# Mutations in a minibinder against a Clostridium isochorismatase hydrolase

The target is an isochorismatase hydrolase from Clostridium, possibly a single domain of it. Its site combines a hydrophobic helix with nearby loops, and the binder is a helical protein of 82 residues.

Target sequence: MKKALLVIDAQEDFIGEQRNKKRFNYEEVDELVRNMNNKIRIYEKNKDEVIYIAHVLTSSFFNKKIFGYGIAGSFGAKIDKRIKIVSENYFEKQFANAFKNNNLIKFIKDNKIDEVELIGVDGTGCIAGTAKGAVHIGLKVTISNDAVGTRNIEKLLKISTKLKSFGVAYI

Starting binder sequence: SEDDYPPGSVAAHLYRLQQFLEAGDASLSELREGARILFFLYELQGPDAEDDPAARRVADTLRRQLAAEGVDFDEVMRRLRQ

The predicted pose of the binder on its target:
């Protein structure tokens, strides 16, 4: 069994100190960051793969007007400065499912990875979409509750029940 | 109005997208990007996202405006699912 940790959307716009906190109203972000870094350290120590995924939109007026976050080249698109960086494995996405990026799929296959653990944000958005995508391509999937930020806990209960039925493990 | 929706919610994004499309001057490339945005919002919303009235309104507007450009919205969305 070969494992990878996917650090999803841990970006300045979503969890950063200067984020729009009304929009990205994650609670206890300092603890979330610590928990993510603890996972990163474990994977680094075990010589397992660590992969950073960023939600990055083209720098168009259209994307700025509709979303206003994750814009290519902006400070907000950068991985949050508090996140421990232990590899150069970095992939961008414009969908909730990170496996829409064919280079990520290629990396998974080239490194013979058959199990992924997901951390980051949001538990009902990109984490859920990527978990579903990972199941679809035959990966064993684990989601670490304490290292995942979720804005809507009631929605998470519904979505996690569905993902568990697909074989996703929540730890 | 936009103030009726939680900031940064799927509903707020659907509202902004619909407002942009209702201006009636989106280019073909903007209409195609609008379809990609709608697909992303389906992903965020989860099961039954296509049944949400706001999402249906955006889809209907995109279908009409893409058809005026000779493009089949349903084919665009099918390719995005692949």

At the start, binder helices 1 and 2 cover target Phe62, Ile66 and Phe67, while helices 2 and 4 meet a target loop at Phe95. All structures, and all gains, losses and ties reported here, are estimated by computation rather than measured. Each round mutates the parent sequence, the best binder so far.

## 1. Phenylalanine 39 to glutamine

Mutating phenylalanine 39 to glutamine in helix 2 gives a far poorer predicted binder. Both side chains lie against target Phe95, but a polar amide probably covers that ring less well. Binder Glu43 also loses a hydrogen bond to the target's Asn97 backbone.

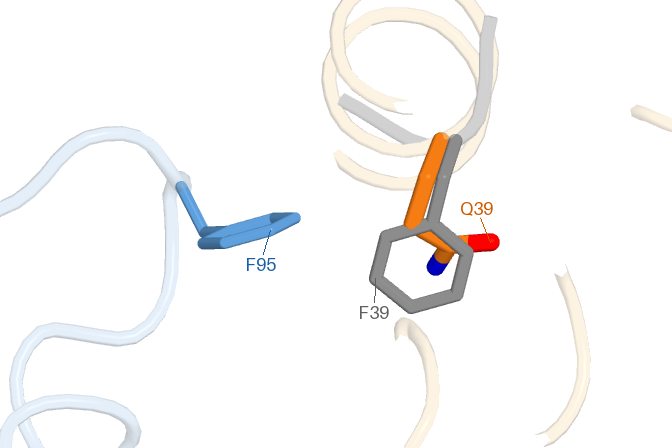
Phenylalanine 39 (gray) to glutamine (orange), with target Phe95 in blue. Throughout, dashed lines are the polar contacts of just the one model drawn; only those that persist from model to model count as bonds in the text.

## 2. Histidine 13 to tyrosine, leucine 44 to isoleucine

With histidine 13 to tyrosine and leucine 44 to isoleucine, the design ranks better and becomes the parent sequence. In helix 1, Tyr13 trades a hydrogen bond to the target's Ile66 backbone for one to Arg23, and rests on Ile66 and Phe67 instead of Phe67 and Tyr69. In helix 2, Ile44 keeps the contacts with target Gly125 and Lys155. Neither mutation can be credited separately.

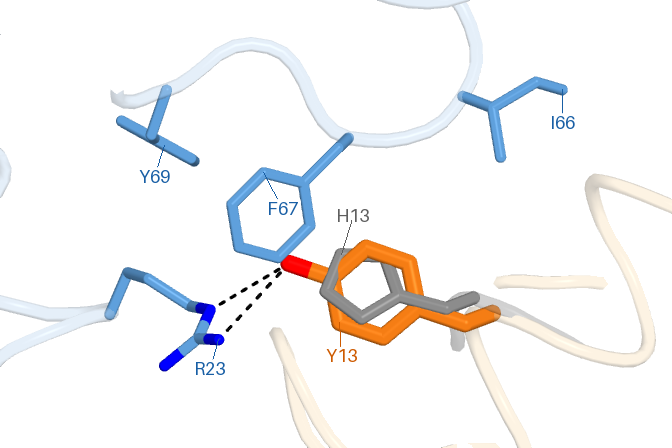
Histidine 13 to tyrosine, with target Arg23, Ile66, Phe67 and Tyr69.

## 3. Phenylalanine 20 and glutamate 33 to alanine

Changing both phenylalanine 20 and glutamate 33 to alanine leaves the ranking about level, so the parent stays. Ala20 in helix 1 retains target Phe62 and Lys65 but loses Phe61 and Ile66, and Ala33 in helix 2 only grazes Phe62. Binder Leu21 now reaches Phe62, which may compensate.

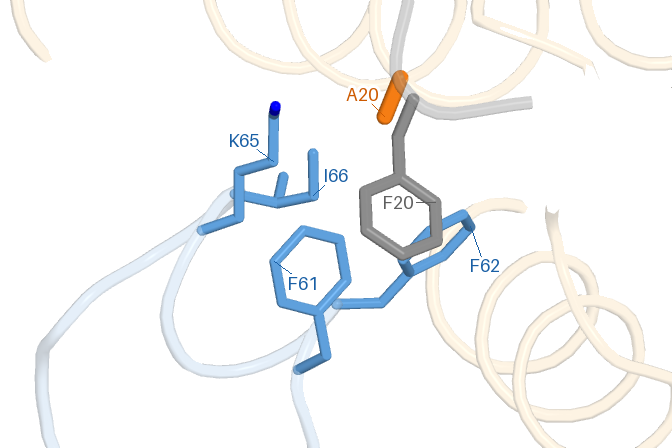
Phenylalanine 20 to alanine, with target Phe61, Phe62, Lys65 and Ile66.

## 4. Glycine 8 to tyrosine, glutamate 30 to phenylalanine

The pairing of glycine 8 to tyrosine with glutamate 30 to phenylalanine is inferior by the score. Tyr8 makes fuller contact with target Arg23, and Phe30 in helix 2 meets target Phe62 as glutamate does. These contacts do not explain the decline, though the binder loop may need glycine's flexibility.

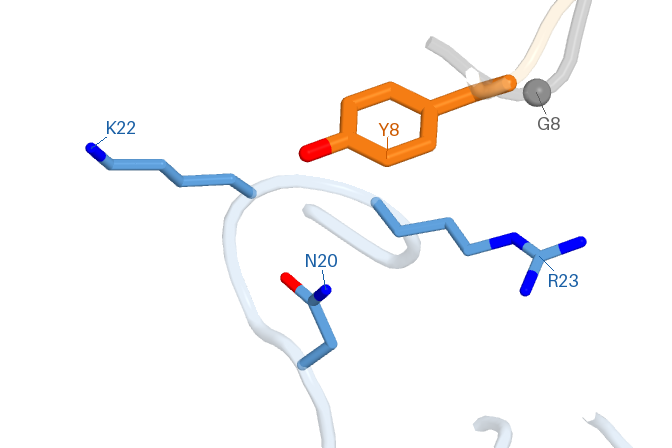
Glycine 8 to tyrosine, with target Asn20, Lys22 and Arg23.

## 5. Phenylalanine 20 to leucine

The phenylalanine 20 to leucine variant is expected to be a much stronger binder and is carried forward. Leucine keeps the ring's target partners, Phe61, Phe62, Lys65 and Ile66, while binder Leu21 gains contact with Phe62. The smaller side chain may let helix 1 settle while still filling space that alanine leaves empty.

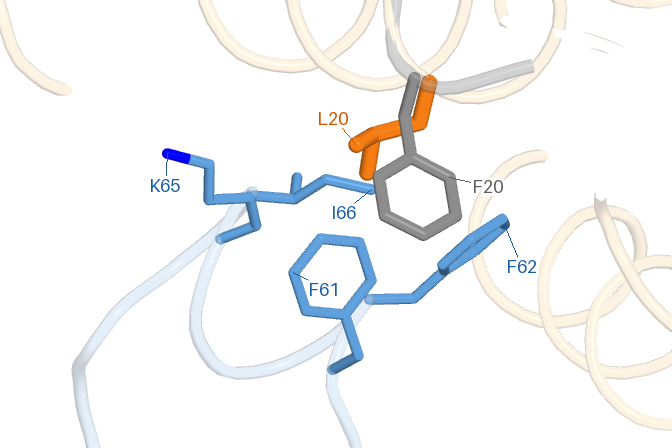
Phenylalanine 20 to leucine, with target Phe61, Phe62, Lys65 and Ile66.

## 6. Tyrosine 13 to phenylalanine

Tyrosine 13 to phenylalanine ranks about the same and is not adopted. The ring stays on target Ile66 and Phe67, adds Tyr69 and gives up the hydrogen bond to Arg23. The hydroxyl therefore appears dispensable.

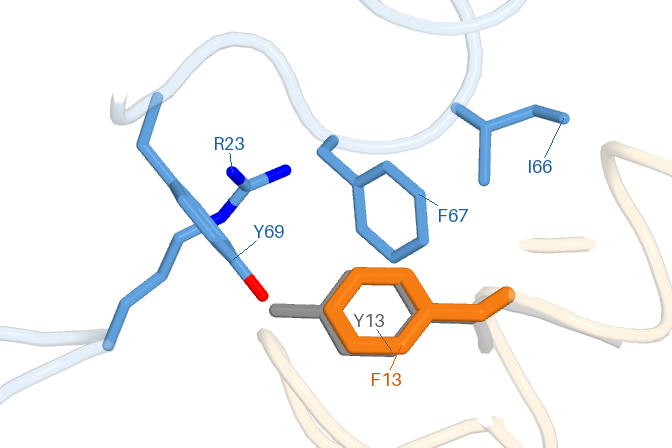
Tyrosine 13 to phenylalanine, with target Arg23, Ile66, Phe67 and Tyr69.

## 7. Leucine 21 to isoleucine

In helix 1, leucine 21 to isoleucine ranks far worse. Both isomers touch target Phe62, so the contacts offer no explanation. Branching next to the backbone may fit this helical position poorly.

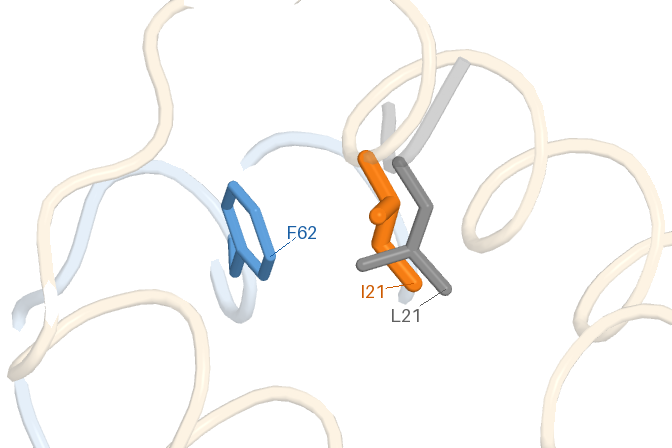
Leucine 21 to isoleucine, with target Phe62.

## 8. Glutamate 30 to aspartate

Shortening glutamate 30 to aspartate is neutral by the score, and the parent stands. Either acid reaches target Phe62, suggesting that the extra length contributes little.

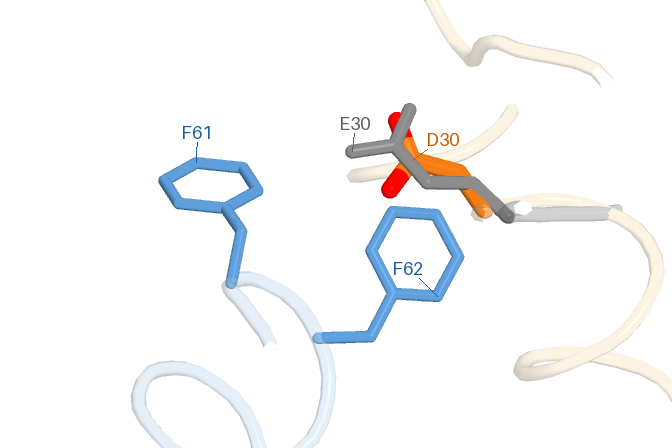
Glutamate 30 to aspartate, with target Phe61 and Phe62.

## 9. Leucine 17 to arginine, isoleucine 44 to phenylalanine

Together, leucine 17 to arginine and isoleucine 44 to phenylalanine rank far worse. In the parent, Leu17 of helix 1 sits against target Phe62 and Ile66, and Ile44 against target Gly125. The variant cannot be placed reliably, so its contacts are unknown. A buried charge or an oversized ring could each be responsible.

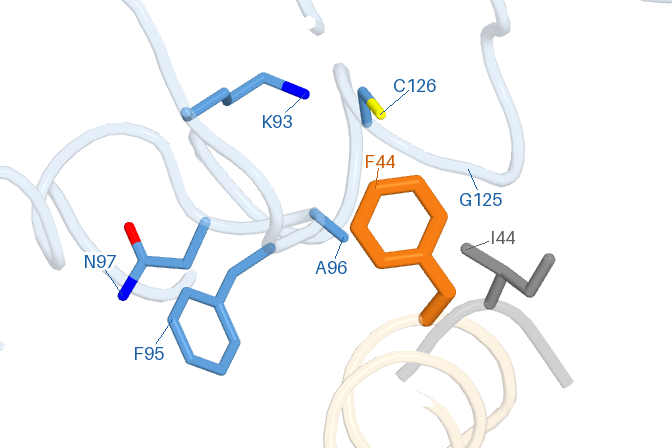
Isoleucine 44 to phenylalanine, overlaid on the parent's pose, with target Phe95, Ala96, Gly125 and Cys126.

## 10. Leucine 20 to glutamate, phenylalanine 40 to methionine

A much weaker binder is expected from leucine 20 to glutamate with phenylalanine 40 to methionine. Glu20 loses target Phe61 and puts a charge on a largely hydrophobic surface. Met40 in helix 2 keeps target Phe67 and Phe95 but misses His55 and Ala96, and binder Arg36 loses its hydrogen bonds. Either mutation may account for the drop.

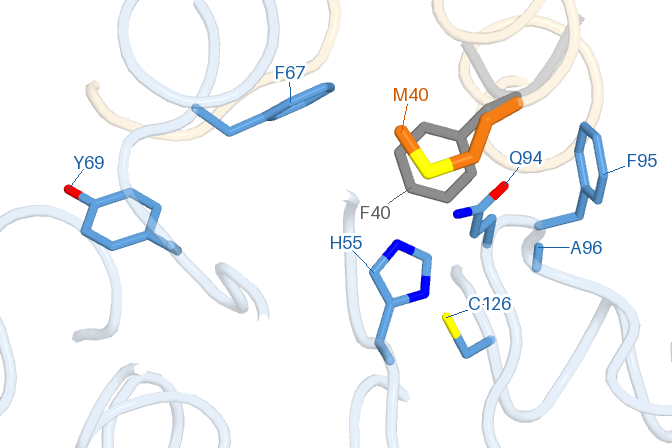
Phenylalanine 40 to methionine, with target His55, Phe67, Phe95 and Ala96.

## 11. Glutamine 45 to glutamate

Glutamine 45 to glutamate, in helix 2, roughly ties with the parent and is not kept. A marginal contact with target Lys155 becomes a salt bridge. The cost of taking water away from the charges may offset their attraction.

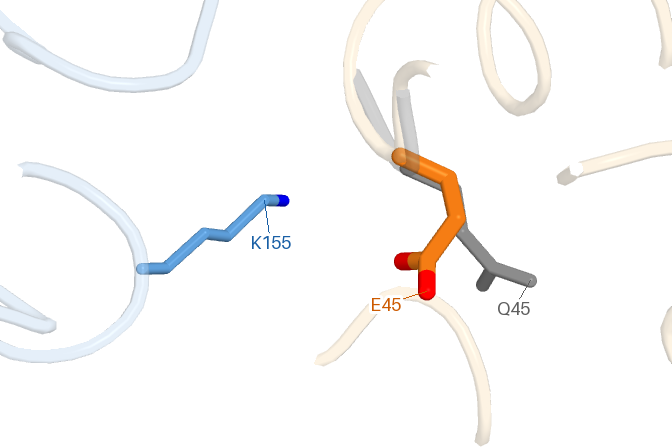
Glutamine 45 to glutamate, with target Lys155.

## 12. Arginine 16 to tyrosine, alanine 26 to phenylalanine

Combining arginine 16 to tyrosine with alanine 26 to phenylalanine yields a poorer predicted binder. Arg16 in helix 1 lies along target Ile66 and hydrogen bonds to its backbone, whereas tyrosine hardly reaches it. Phe26, in a binder loop, gains packing against target Phe61 and Phe62, perhaps too little to make up the loss.

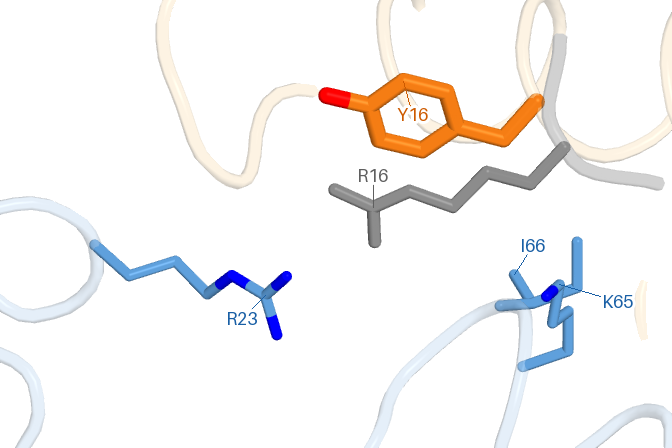
Arginine 16 to tyrosine, with target Arg23, Lys65 and Ile66.

## 13. Tyrosine 13 to valine, arginine 36 to methionine

The variant carrying tyrosine 13 to valine and arginine 36 to methionine is far inferior by the score. Val13 still touches target Ile66 and Phe67, and Met36 in helix 2 still touches target Gln94 and Phe95. Their predecessors' hydrogen bonds to target Arg23, Asn63 and the Gln94 backbone are gone. Since round 6 sheds the Arg23 and Gln94 bonds without penalty, the missing ring or Asn63 bond is a likelier cause.

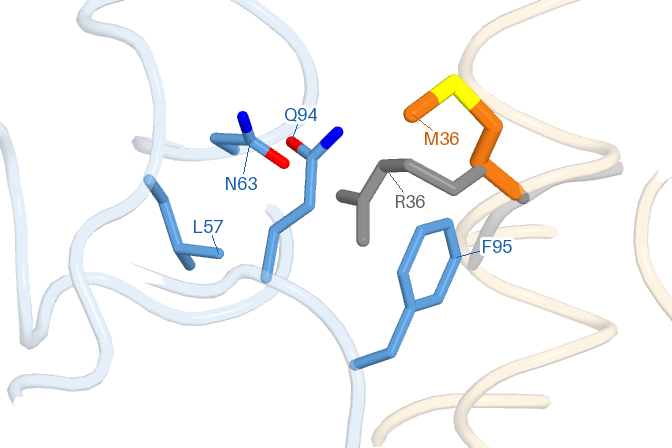
Arginine 36 to methionine, with target Leu57, Asn63, Gln94 and Phe95.

## 14. Phenylalanine 39 to tryptophan, glutamine 45 to glutamate

The ranking hardly moves with phenylalanine 39 to tryptophan and glutamine 45 to glutamate, and the parent is retained. Trp39 preserves contact with target Phe95, while Glu45 again pairs with target Lys155. Because Glu45 alone is neutral, position 39 seems to accept a larger aromatic ring.

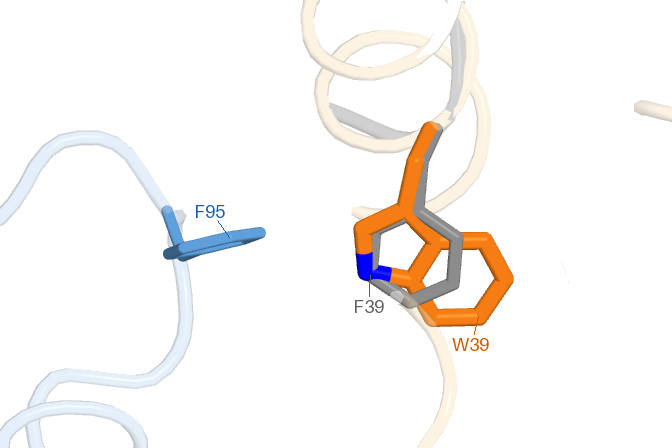
Phenylalanine 39 to tryptophan, with target Phe95.

## 15. Leucine 21 to phenylalanine

Leucine 21 to phenylalanine makes a far poorer predicted binder. The ring still meets target Phe62, but binder Leu17 loses that contact, and binder Glu33 loses hydrogen bonds to target Thr58 and Ser60. With round 7, this suggests that leucine's shape matters beyond its hydrophobicity.

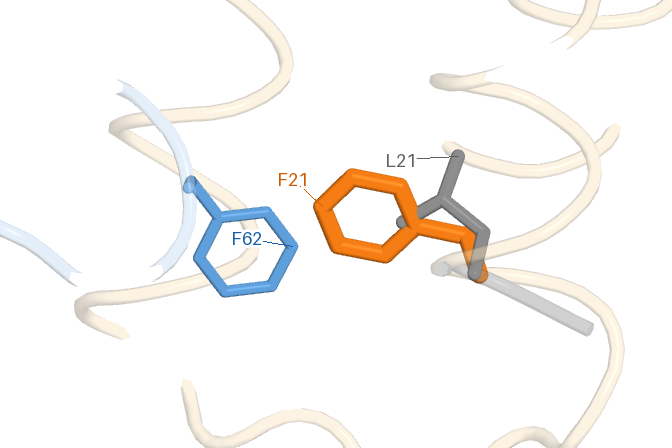
Leucine 21 to phenylalanine, with target Phe62.

## 16. Glutamate 33 to aspartate, leucine 80 to serine

The design ranks worse after glutamate 33 to aspartate and leucine 80 to serine. The shorter acid hydrogen bonds to target Ser60 but no longer to Thr58 or Asn63. Ser80 in helix 4 keeps its backbone bond to target Lys100 but loses Phe95. The tolerance of Ala33 in round 3 points tentatively to position 80, although that parent differs.

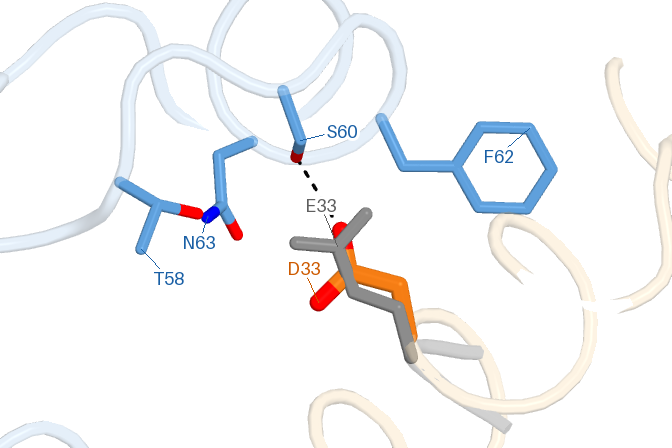
Glutamate 33 to aspartate, with target Thr58, Ser60, Phe62 and Asn63.

## 17. Arginine 81 to glutamate

Arginine 81 to glutamate in helix 4 is about equal by the score and is not adopted. Both residues only skim target Lys100, probably too loosely for the charge reversal to matter.

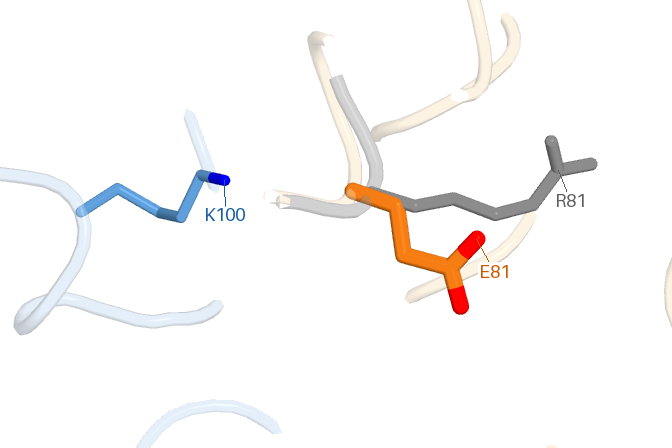
Arginine 81 to glutamate, with target Lys100.

## Best design and interface preferences

The best design comes from round 5 and carries histidine 13 to tyrosine, phenylalanine 20 to leucine and leucine 44 to isoleucine. It ranks far better than the start, with a confidently predicted interface.

Final binder sequence: SEDDYPPGSVAAYLYRLQQLLEAGDASLSELREGARILFFLYEIQGPDAEDDPAARRVADTLRRQLAAEGVDFDEVMRRLRQ

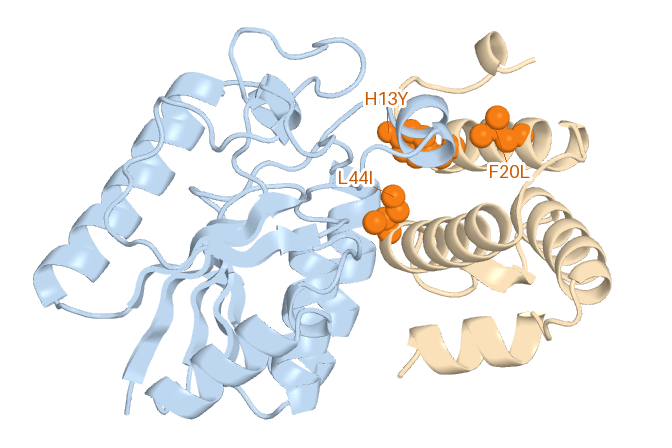
The final complex, with the target pale blue, the binder pale orange and the mutated side chains as orange spheres.

The predictions favor closely fitted hydrophobic cover of the target helix bearing Phe62, Ile66 and Phe67. Binder Leu17, Leu20, Leu21 and Ile37 supply it, with tyrosine or phenylalanine at 13, and the evidence is clearest for leucine at 20 and 21. Around target Phe95, they favor an aromatic residue at binder position 39. Paired mutations give less certain support for keeping binder Phe40, Ile44 and Leu80, along with the hydrogen-bonding Arg16 and Arg36.

The predictions disfavor isoleucine or phenylalanine at binder position 21, glutamine at 39 and, less certainly, charges at 17 or 20. They show no gain from adding complementary charges at the peripheral positions 45 and 81.